Engineer: The site pairs an exposed strand edge, whose backbone needs hydrogen-bond partners, with helices and loops that mix greasy and charged side chains. How does a 78-residue minibinder satisfy both? The target is a response regulator transcription factor from Actinomycetes, possibly a single domain of it.

Target: MGAGRRVIDPELAMSAWEIGDNPLTRREVEVLGLVAAGAETGQIATATNLSVGTVRNYLTTIVNKLGARNRIDALRTARENGWL

Starting binder: HPDSSSLRPLFFPATLPSGRRLNLLFVVRYPPDASDADRRRFERALEDYVEATARRGGIRVFRMPSPAEIARALRRAQ

Computed backbone of the complex, before any changes:
Amino acid sequence: MGAGRRVIDPELAMSAWEIGDNPLTRREVEVLGLVAAGAETGQIATATNLSVGTVRNYLTTIVNKLGARNRIDALRTARENGWL
Amino acid sequence: HPDSSSLRPLFFPATLPSGRRLNLLFVVRYPPDASDADRRRFERALEDYVEATARRGGIRVFRMPSPAEIARALRRAQ
């Protein structure tokens, strides 16, 4: 095996929060984190192995849970509270 | 693009020495030519980074890992 093995250099974003302080579930945080990375609904569906319809349902739930007006507002709210 | 499936959310729980419990999310965008083996190796390195960093301290020491931190984690994952 490999002399000359390539080192990959992925783009990376990280968020950290204490358990119990976040109203979002793991799946909801994953979906919202992908929104933060610039992913559209179809890309989110691919990245999470969910249907587009299911992703839309997650986004609606997230927006409602956070009392936000839309997904961008939800993202801002989550960041301000340390949930993302 | 058919290769836009390069995005990967990675979720790691961590427990600090104090007993406090954290969740971490990484969102990774792999280059299109990253093999499954390369991806798995990188993901193990992130997991090792989280574990090592949690042992050292509290929530506020978690930050974007530097290339050096990733390299150290990769050596330990071999």

Analyst: Every structure and binding outcome here is computed, not measured. The binder's second strand pairs with the target backbone from E11 to I19. Its first strand lies against the target's helices, and its first helix meets the target loop around I8.

Engineer: I'm thinking about L22->I with R39->V for the binder. Worth it?

Analyst: Probably, yes. A gain in binding is predicted. On the second strand, L22 rests against target E18, whereas I22 only grazes target W17, E18 and I19. Helix position 39 brushes target I8 either way. The contacts don't explain the gain, though beta-branched isoleucine may favor the strand. Both changes enter the running best.

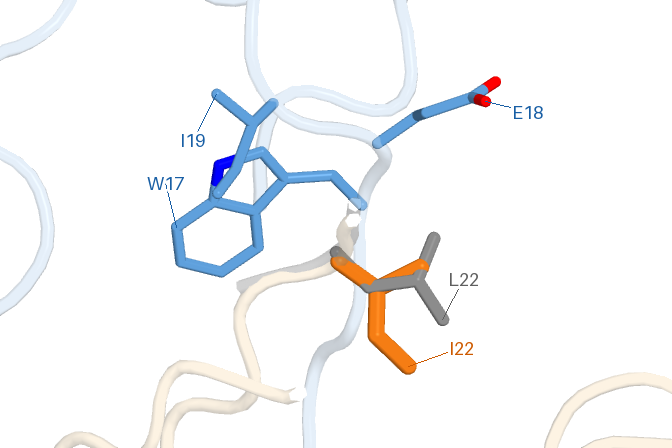
L22->I beside target W17, E18 and I19, with the old side chain gray, the new one orange and target residues blue. Dashes in these pictures mark polar contacts in a single prediction; some don't hold up in repeat predictions, and the text doesn't count them.

Engineer: Should I worry about F26->W, R29->Q and S35->G?

Analyst: Yes, binding is predicted to worsen sharply, and the variant has no reliable placement. In the running best, F26 covers target L12 and M14, R29 forms a salt bridge with target E11, and loop residue S35 has no steady partner. Added bulk or lost charge could be responsible.

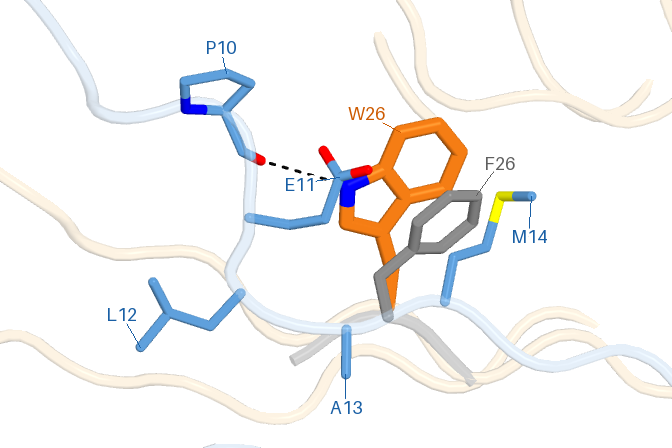
F26->W beside target P10 through M14.

Engineer: What is expected of R29->G with D38->V?

Analyst: Binding is likely much impaired relative to the running best. Glycine keeps the backbone hydrogen bond to target E11 but loses the salt bridge and packing. Helix residue V38 still touches target I8 but cannot pair with target R6. Removing charge pairs plausibly contributes.

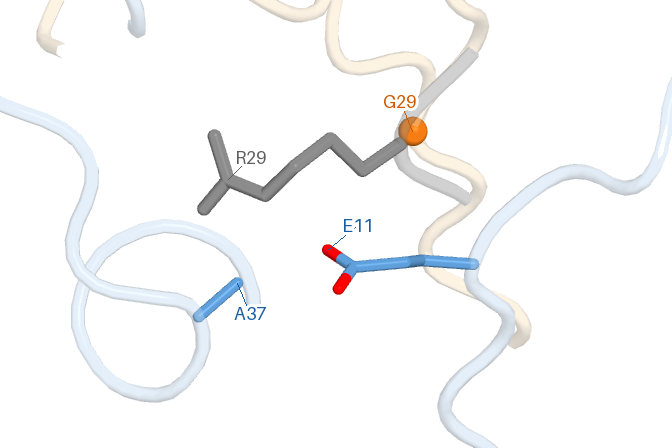
R29->G beside target E11 and A37.

Engineer: Is F11->W worth making?

Analyst: Probably not; binding is predicted to fall. On the first strand, F11 lies against target W17 and R26, and tryptophan also reaches target V29 and E30. However, binder F26 leaves target L12, and binder R29 loses its hydrogen bond to target A37. The larger ring may disturb the fit elsewhere.

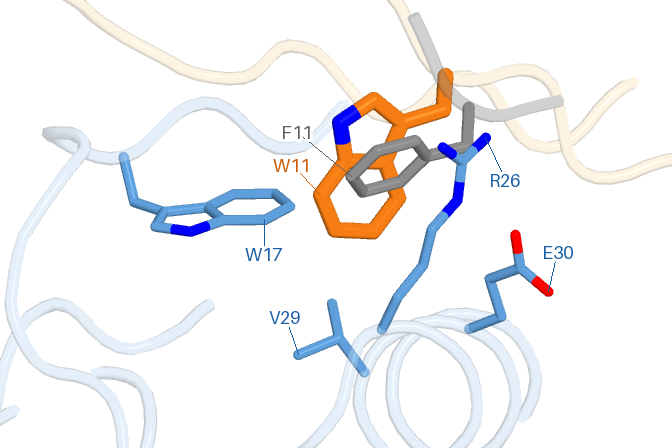
F11->W among target W17, R26, V29 and E30.

Engineer: Might F11->W, P13->E and R29->W together wreck binding?

Analyst: No, they are predicted to enhance it. W11 again spans its wider patch, and E13 touches target I19, where proline had no steady contact. W29 gives up the salt bridge but keeps its backbone bond and packing with target E11, adding target A39 and Q43. Since F11->W alone fares worse, the gain presumably needs one or both companions. All three carry forward.

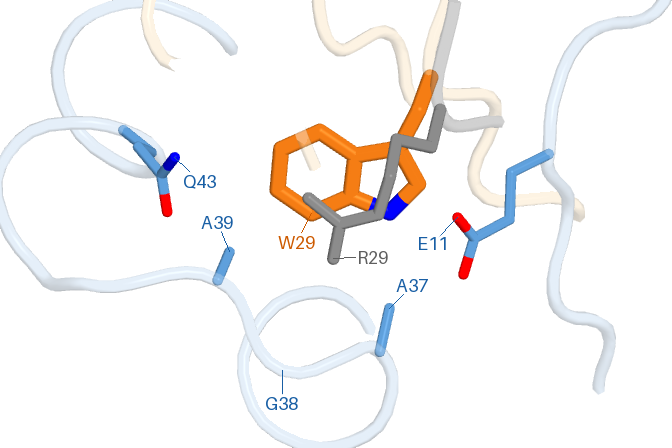
R29->W beside target E11, A37, A39 and Q43.

Engineer: Report the expected outcome of P65->A.

Analyst: Likely improved relative to the running best. Loop residue P65 skims target M14, while alanine has no lasting contact. Elsewhere, binder R41 gains a hydrogen bond to the backbone of target R6, and some packing on target L12 and M14 goes. The benefit seems indirect, perhaps from a less constrained loop. A65 is kept.

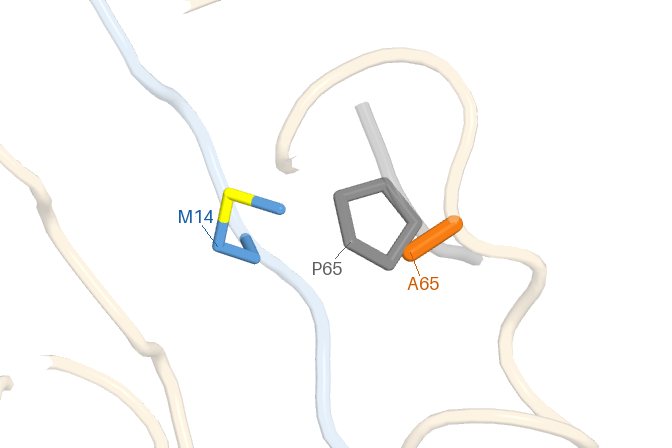
P65->A near target M14.

Engineer: Would W11->R with W29->R pay off?

Analyst: Probably not; a large fall in binding is predicted. R11 forms a salt bridge with target E30, and R29 with target E11, but the rings' packing on target W17, R26, V29, A39 and Q43 disappears. Exposed charge pairs seem a poor substitute for that buried surface.

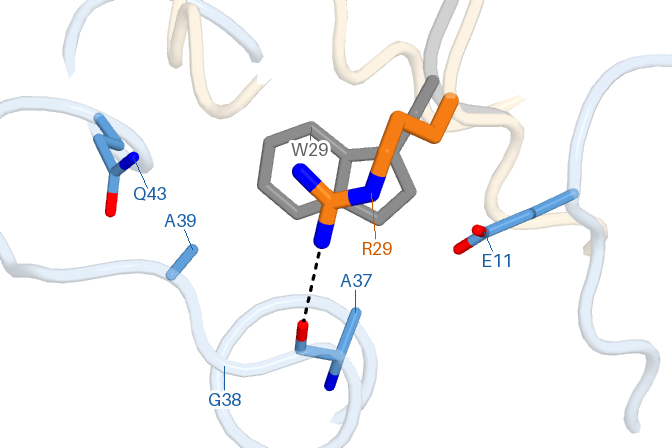
W29->R beside target E11, A37, A39 and Q43.

Engineer: Is P31->F cause for concern?

Analyst: Yes, predicted binding is far worse, with no dependable bound structure. P31 sits just past the second strand, against target P10. Phenylalanine is larger and frees the backbone, so it may spoil a close-fitting turn.

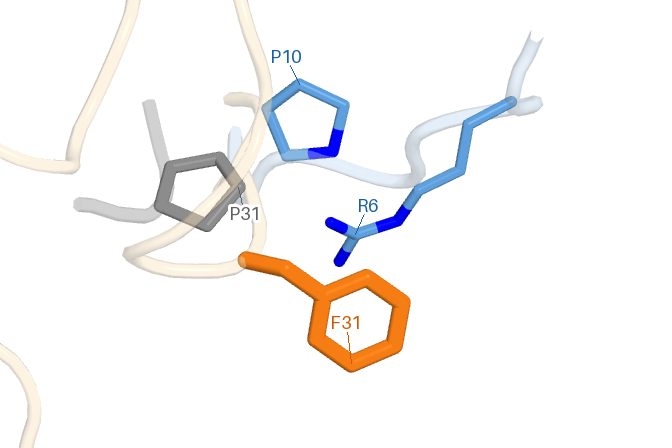
P31->F near target R6 and P10, with the variant laid onto the earlier design's pose.

Engineer: How does a variant with H1->K, W29->Y and I70->F compare?

Analyst: Expected binding is far below the running best. Beforehand, H1 hydrogen-bonds to target E11, W29 covers target A39 and Q43, and third-helix I70 touches target L12. The variant's placement is too uncertain to say which interaction suffers.

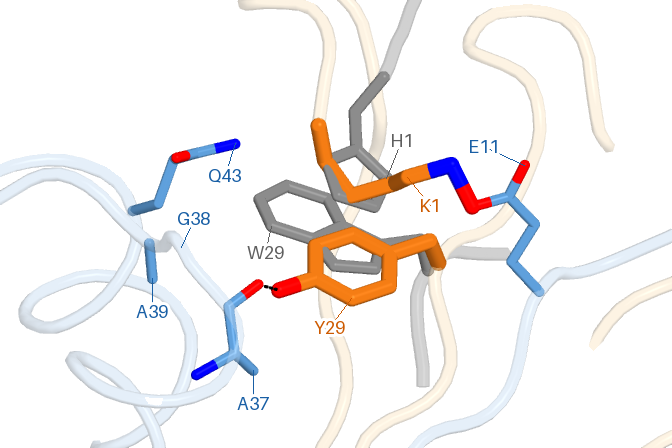
W29->Y and H1->K near target E11, A39 and Q43.

Engineer: Is W11->R with Y30->F worthwhile?

Analyst: Probably not; binding is predicted to drop steeply. R11 trades ring packing for a salt bridge to target E30, but also approaches target R26, a like charge. F30 retains tyrosine's contacts with target I8 and P10. That points toward position 11 without clearing the lost hydroxyl.

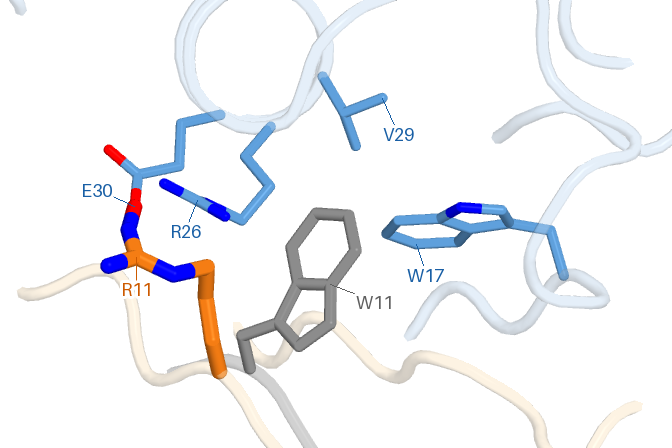
W11->R among target W17, R26, V29 and E30.

Engineer: Should I be wary of R21->W with F62->E?

Analyst: Yes, modelled binding worsens greatly, and no clear pose emerges. R21 normally pairs its backbone with target I19 and leans on it, while second-helix F62 covers target M14. A carboxylate would suit that methionine poorly, although the new tryptophan could also be at fault.

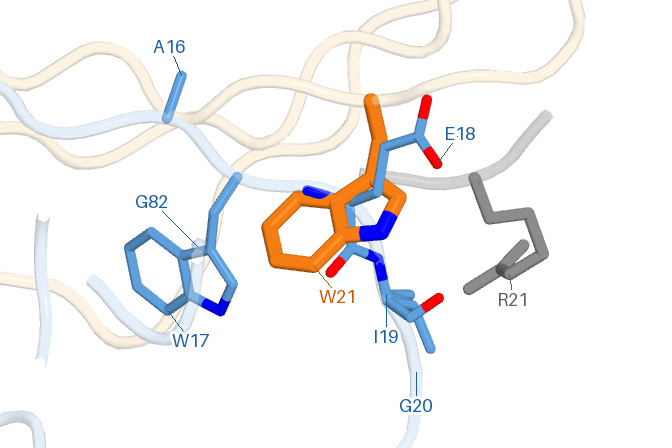
R21->W near target W17, E18 and I19, overlaid on the earlier design's pose.

Engineer: Give the expected result of I22->R.

Analyst: Likely severely impaired, with no trustworthy placement. In the running best, I22 now nestles against target W17 and E18. Arginine might seem a match for that glutamate, but the position apparently prefers a compact hydrophobic side chain.

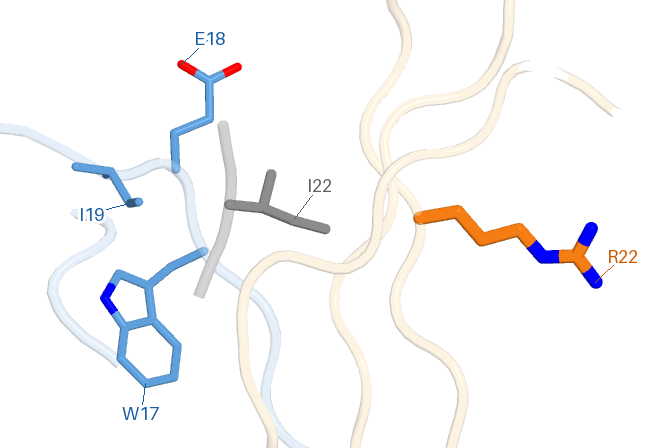
I22->R beside target W17, E18 and I19, overlaid on the earlier design's pose.

Engineer: I'm considering W11->R with R41->E. Worth it?

Analyst: Probably not; predicted binding falls a long way. E41 turns a like-charge encounter with target R5 into a salt bridge, but loses the hydrogen bond to the backbone of target R6. R11 again swaps broad packing for pairing with target E30. Better charge matching apparently cannot cover those losses.

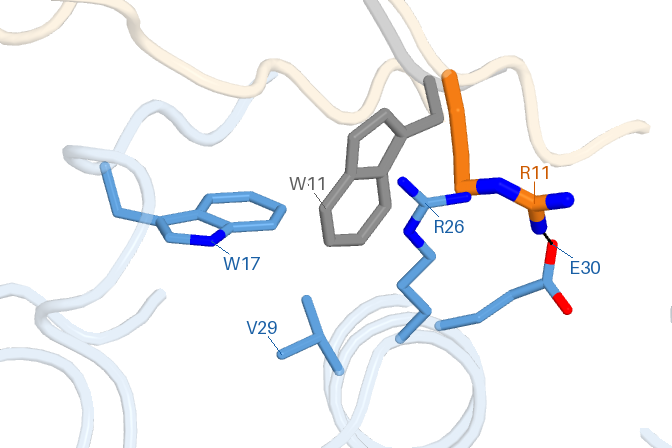
W11->R beside target W17, R26, V29 and E30.

Engineer: Could L7->N, V27->I and I59->V harm binding?

Analyst: Yes, a major loss is predicted, and the pose is unresolved. Strand residues L7 and V27 share target L34, while second-helix I59 meets target A16 and W17. Polar asparagine on a greasy patch is a reasonable suspect, but the shape changes could matter too.

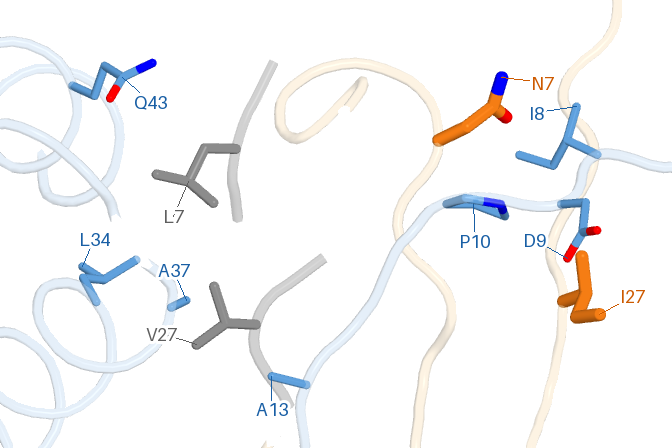
V27->I and L7->N near target A13, L34, A37 and Q43, overlaid on the earlier design's pose.

Engineer: What is the forecast for E13->L, I22->R and D33->E?

Analyst: Likely much worse than the running best, with no convincing pose. The original residues contact target I19, the W17 and E18 pair, and R6, respectively. I22->R alone gives a large predicted loss, so this says little about its companions.

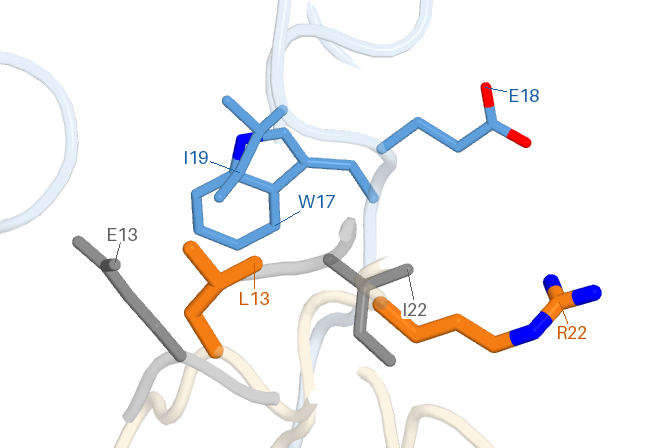
I22->R and E13->L near target W17, E18 and I19, overlaid on the earlier design's pose.

Engineer: Is P31->S worth a try?

Analyst: Probably not; binding is predicted to fall heavily. Serine loses proline's packing on target P10 and only skims target R6 through D9. Binder V28, D33 and A34 also lose contacts with that loop. With both small and large replacements faring badly, proline's particular shape probably organizes this turn.

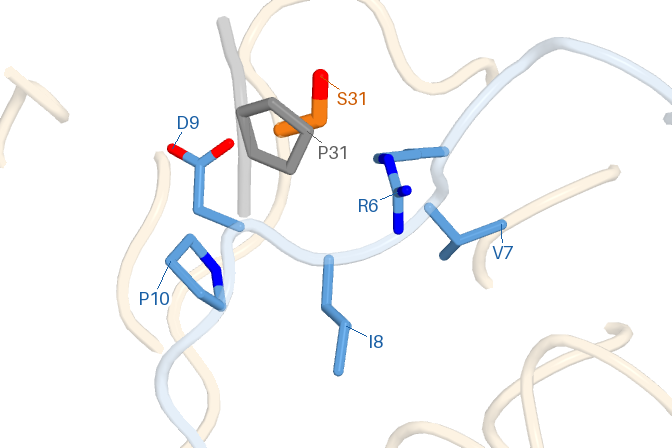
P31->S beside target R6 through P10.

Engineer: Need I worry about I22->L, W29->R and R41->A?

Analyst: Yes, computed binding is much worse. L22 touches target E18 but not W17. R29 regains the salt bridge to target E11 while vacating target A39 and Q43, and A41 lets go of target R5 and R6. The losses may add up.

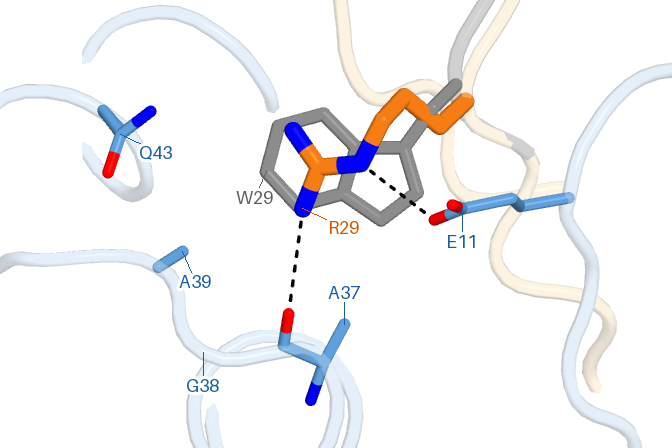
W29->R near target E11, A37, A39 and Q43.

Engineer: Report the expectation for P9->I, W11->F and F26->Y.

Analyst: Likely greatly impaired, without a credible pose. In the running best, P9 sits on target L34 and A47, W11 spans the patch by target W17, and F26 meets target M14. Altered backbone shape, a smaller ring or a buried hydroxyl could each contribute.

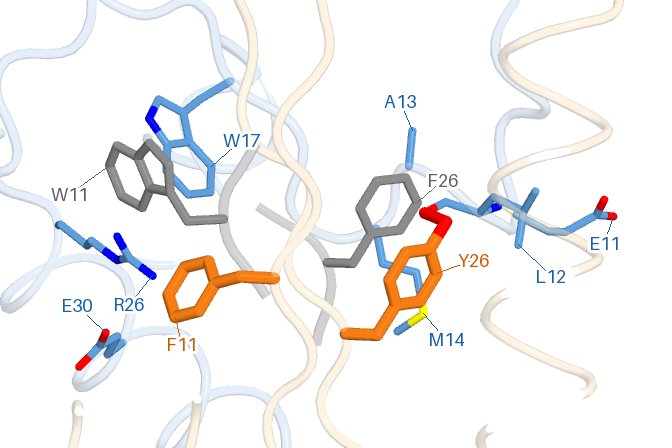
W11->F and F26->Y near target M14, W17, R26 and E30.

Engineer: Would D38->Y with R75->V be worth it?

Analyst: Probably not; a large loss of binding is predicted. Position 38 shifts from target R6 and I8 to target P10. On the third helix, valine loses arginine's packing on target V7 and salt bridge to target D9. Both may loosen the hold on this loop.

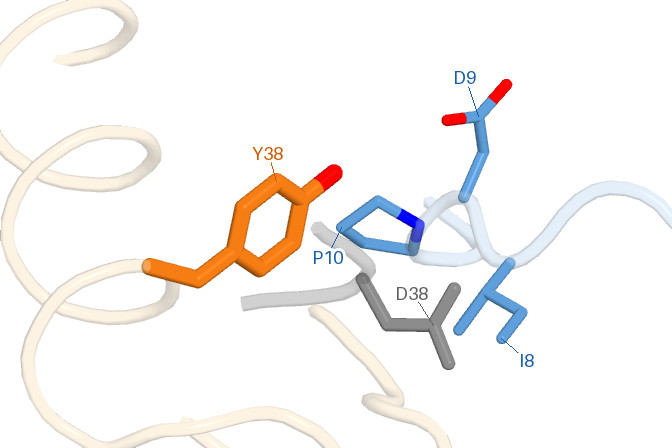
D38->Y near target I8, D9 and P10, with the old binder laid onto the new pose.

Engineer: Which design comes out best overall?

Analyst: The one carrying F11->W, P13->E, L22->I, R29->W, R39->V and P65->A. Its interface is confidently modelled, and its predicted binding is far better than the start's.

Final binder: HPDSSSLRPLWFEATLPSGRRINLLFVVWYPPDASDADVRRFERALEDYVEATARRGGIRVFRMASPAEIARALRRAQ

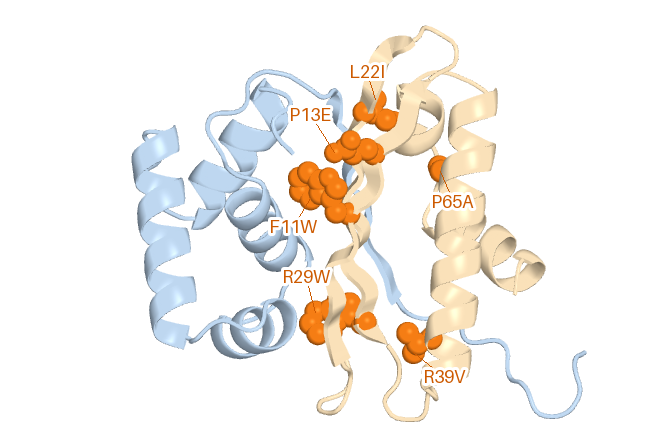
The final complex, with the target pale blue, the binder pale orange and side chains that differ from the start as orange spheres.

Engineer: So what does this target want from a binder?

Analyst: The predictions favor a strand paired through binder positions 21, 23, 25, 27 and 29, surrounded by hydrophobic packing. That means compact I22 near target W17, nonpolar L7, P9 and V27 around target L34, and aromatic F26 and F62 on target M14. Broad rings at binder 11 and 29 do well alongside E13, though W11 alone does not. At the target's loop, the predictions favor binder P31, with D38, R41 and R75 supplying further contacts, while binder position 65 does better as alanine than proline.

They disfavor replacing P31 or putting arginine at binder 22, the clearest warnings because single changes isolate them. Combined changes also argue against arginine at binder 11, and against trading broad packing for a salt bridge.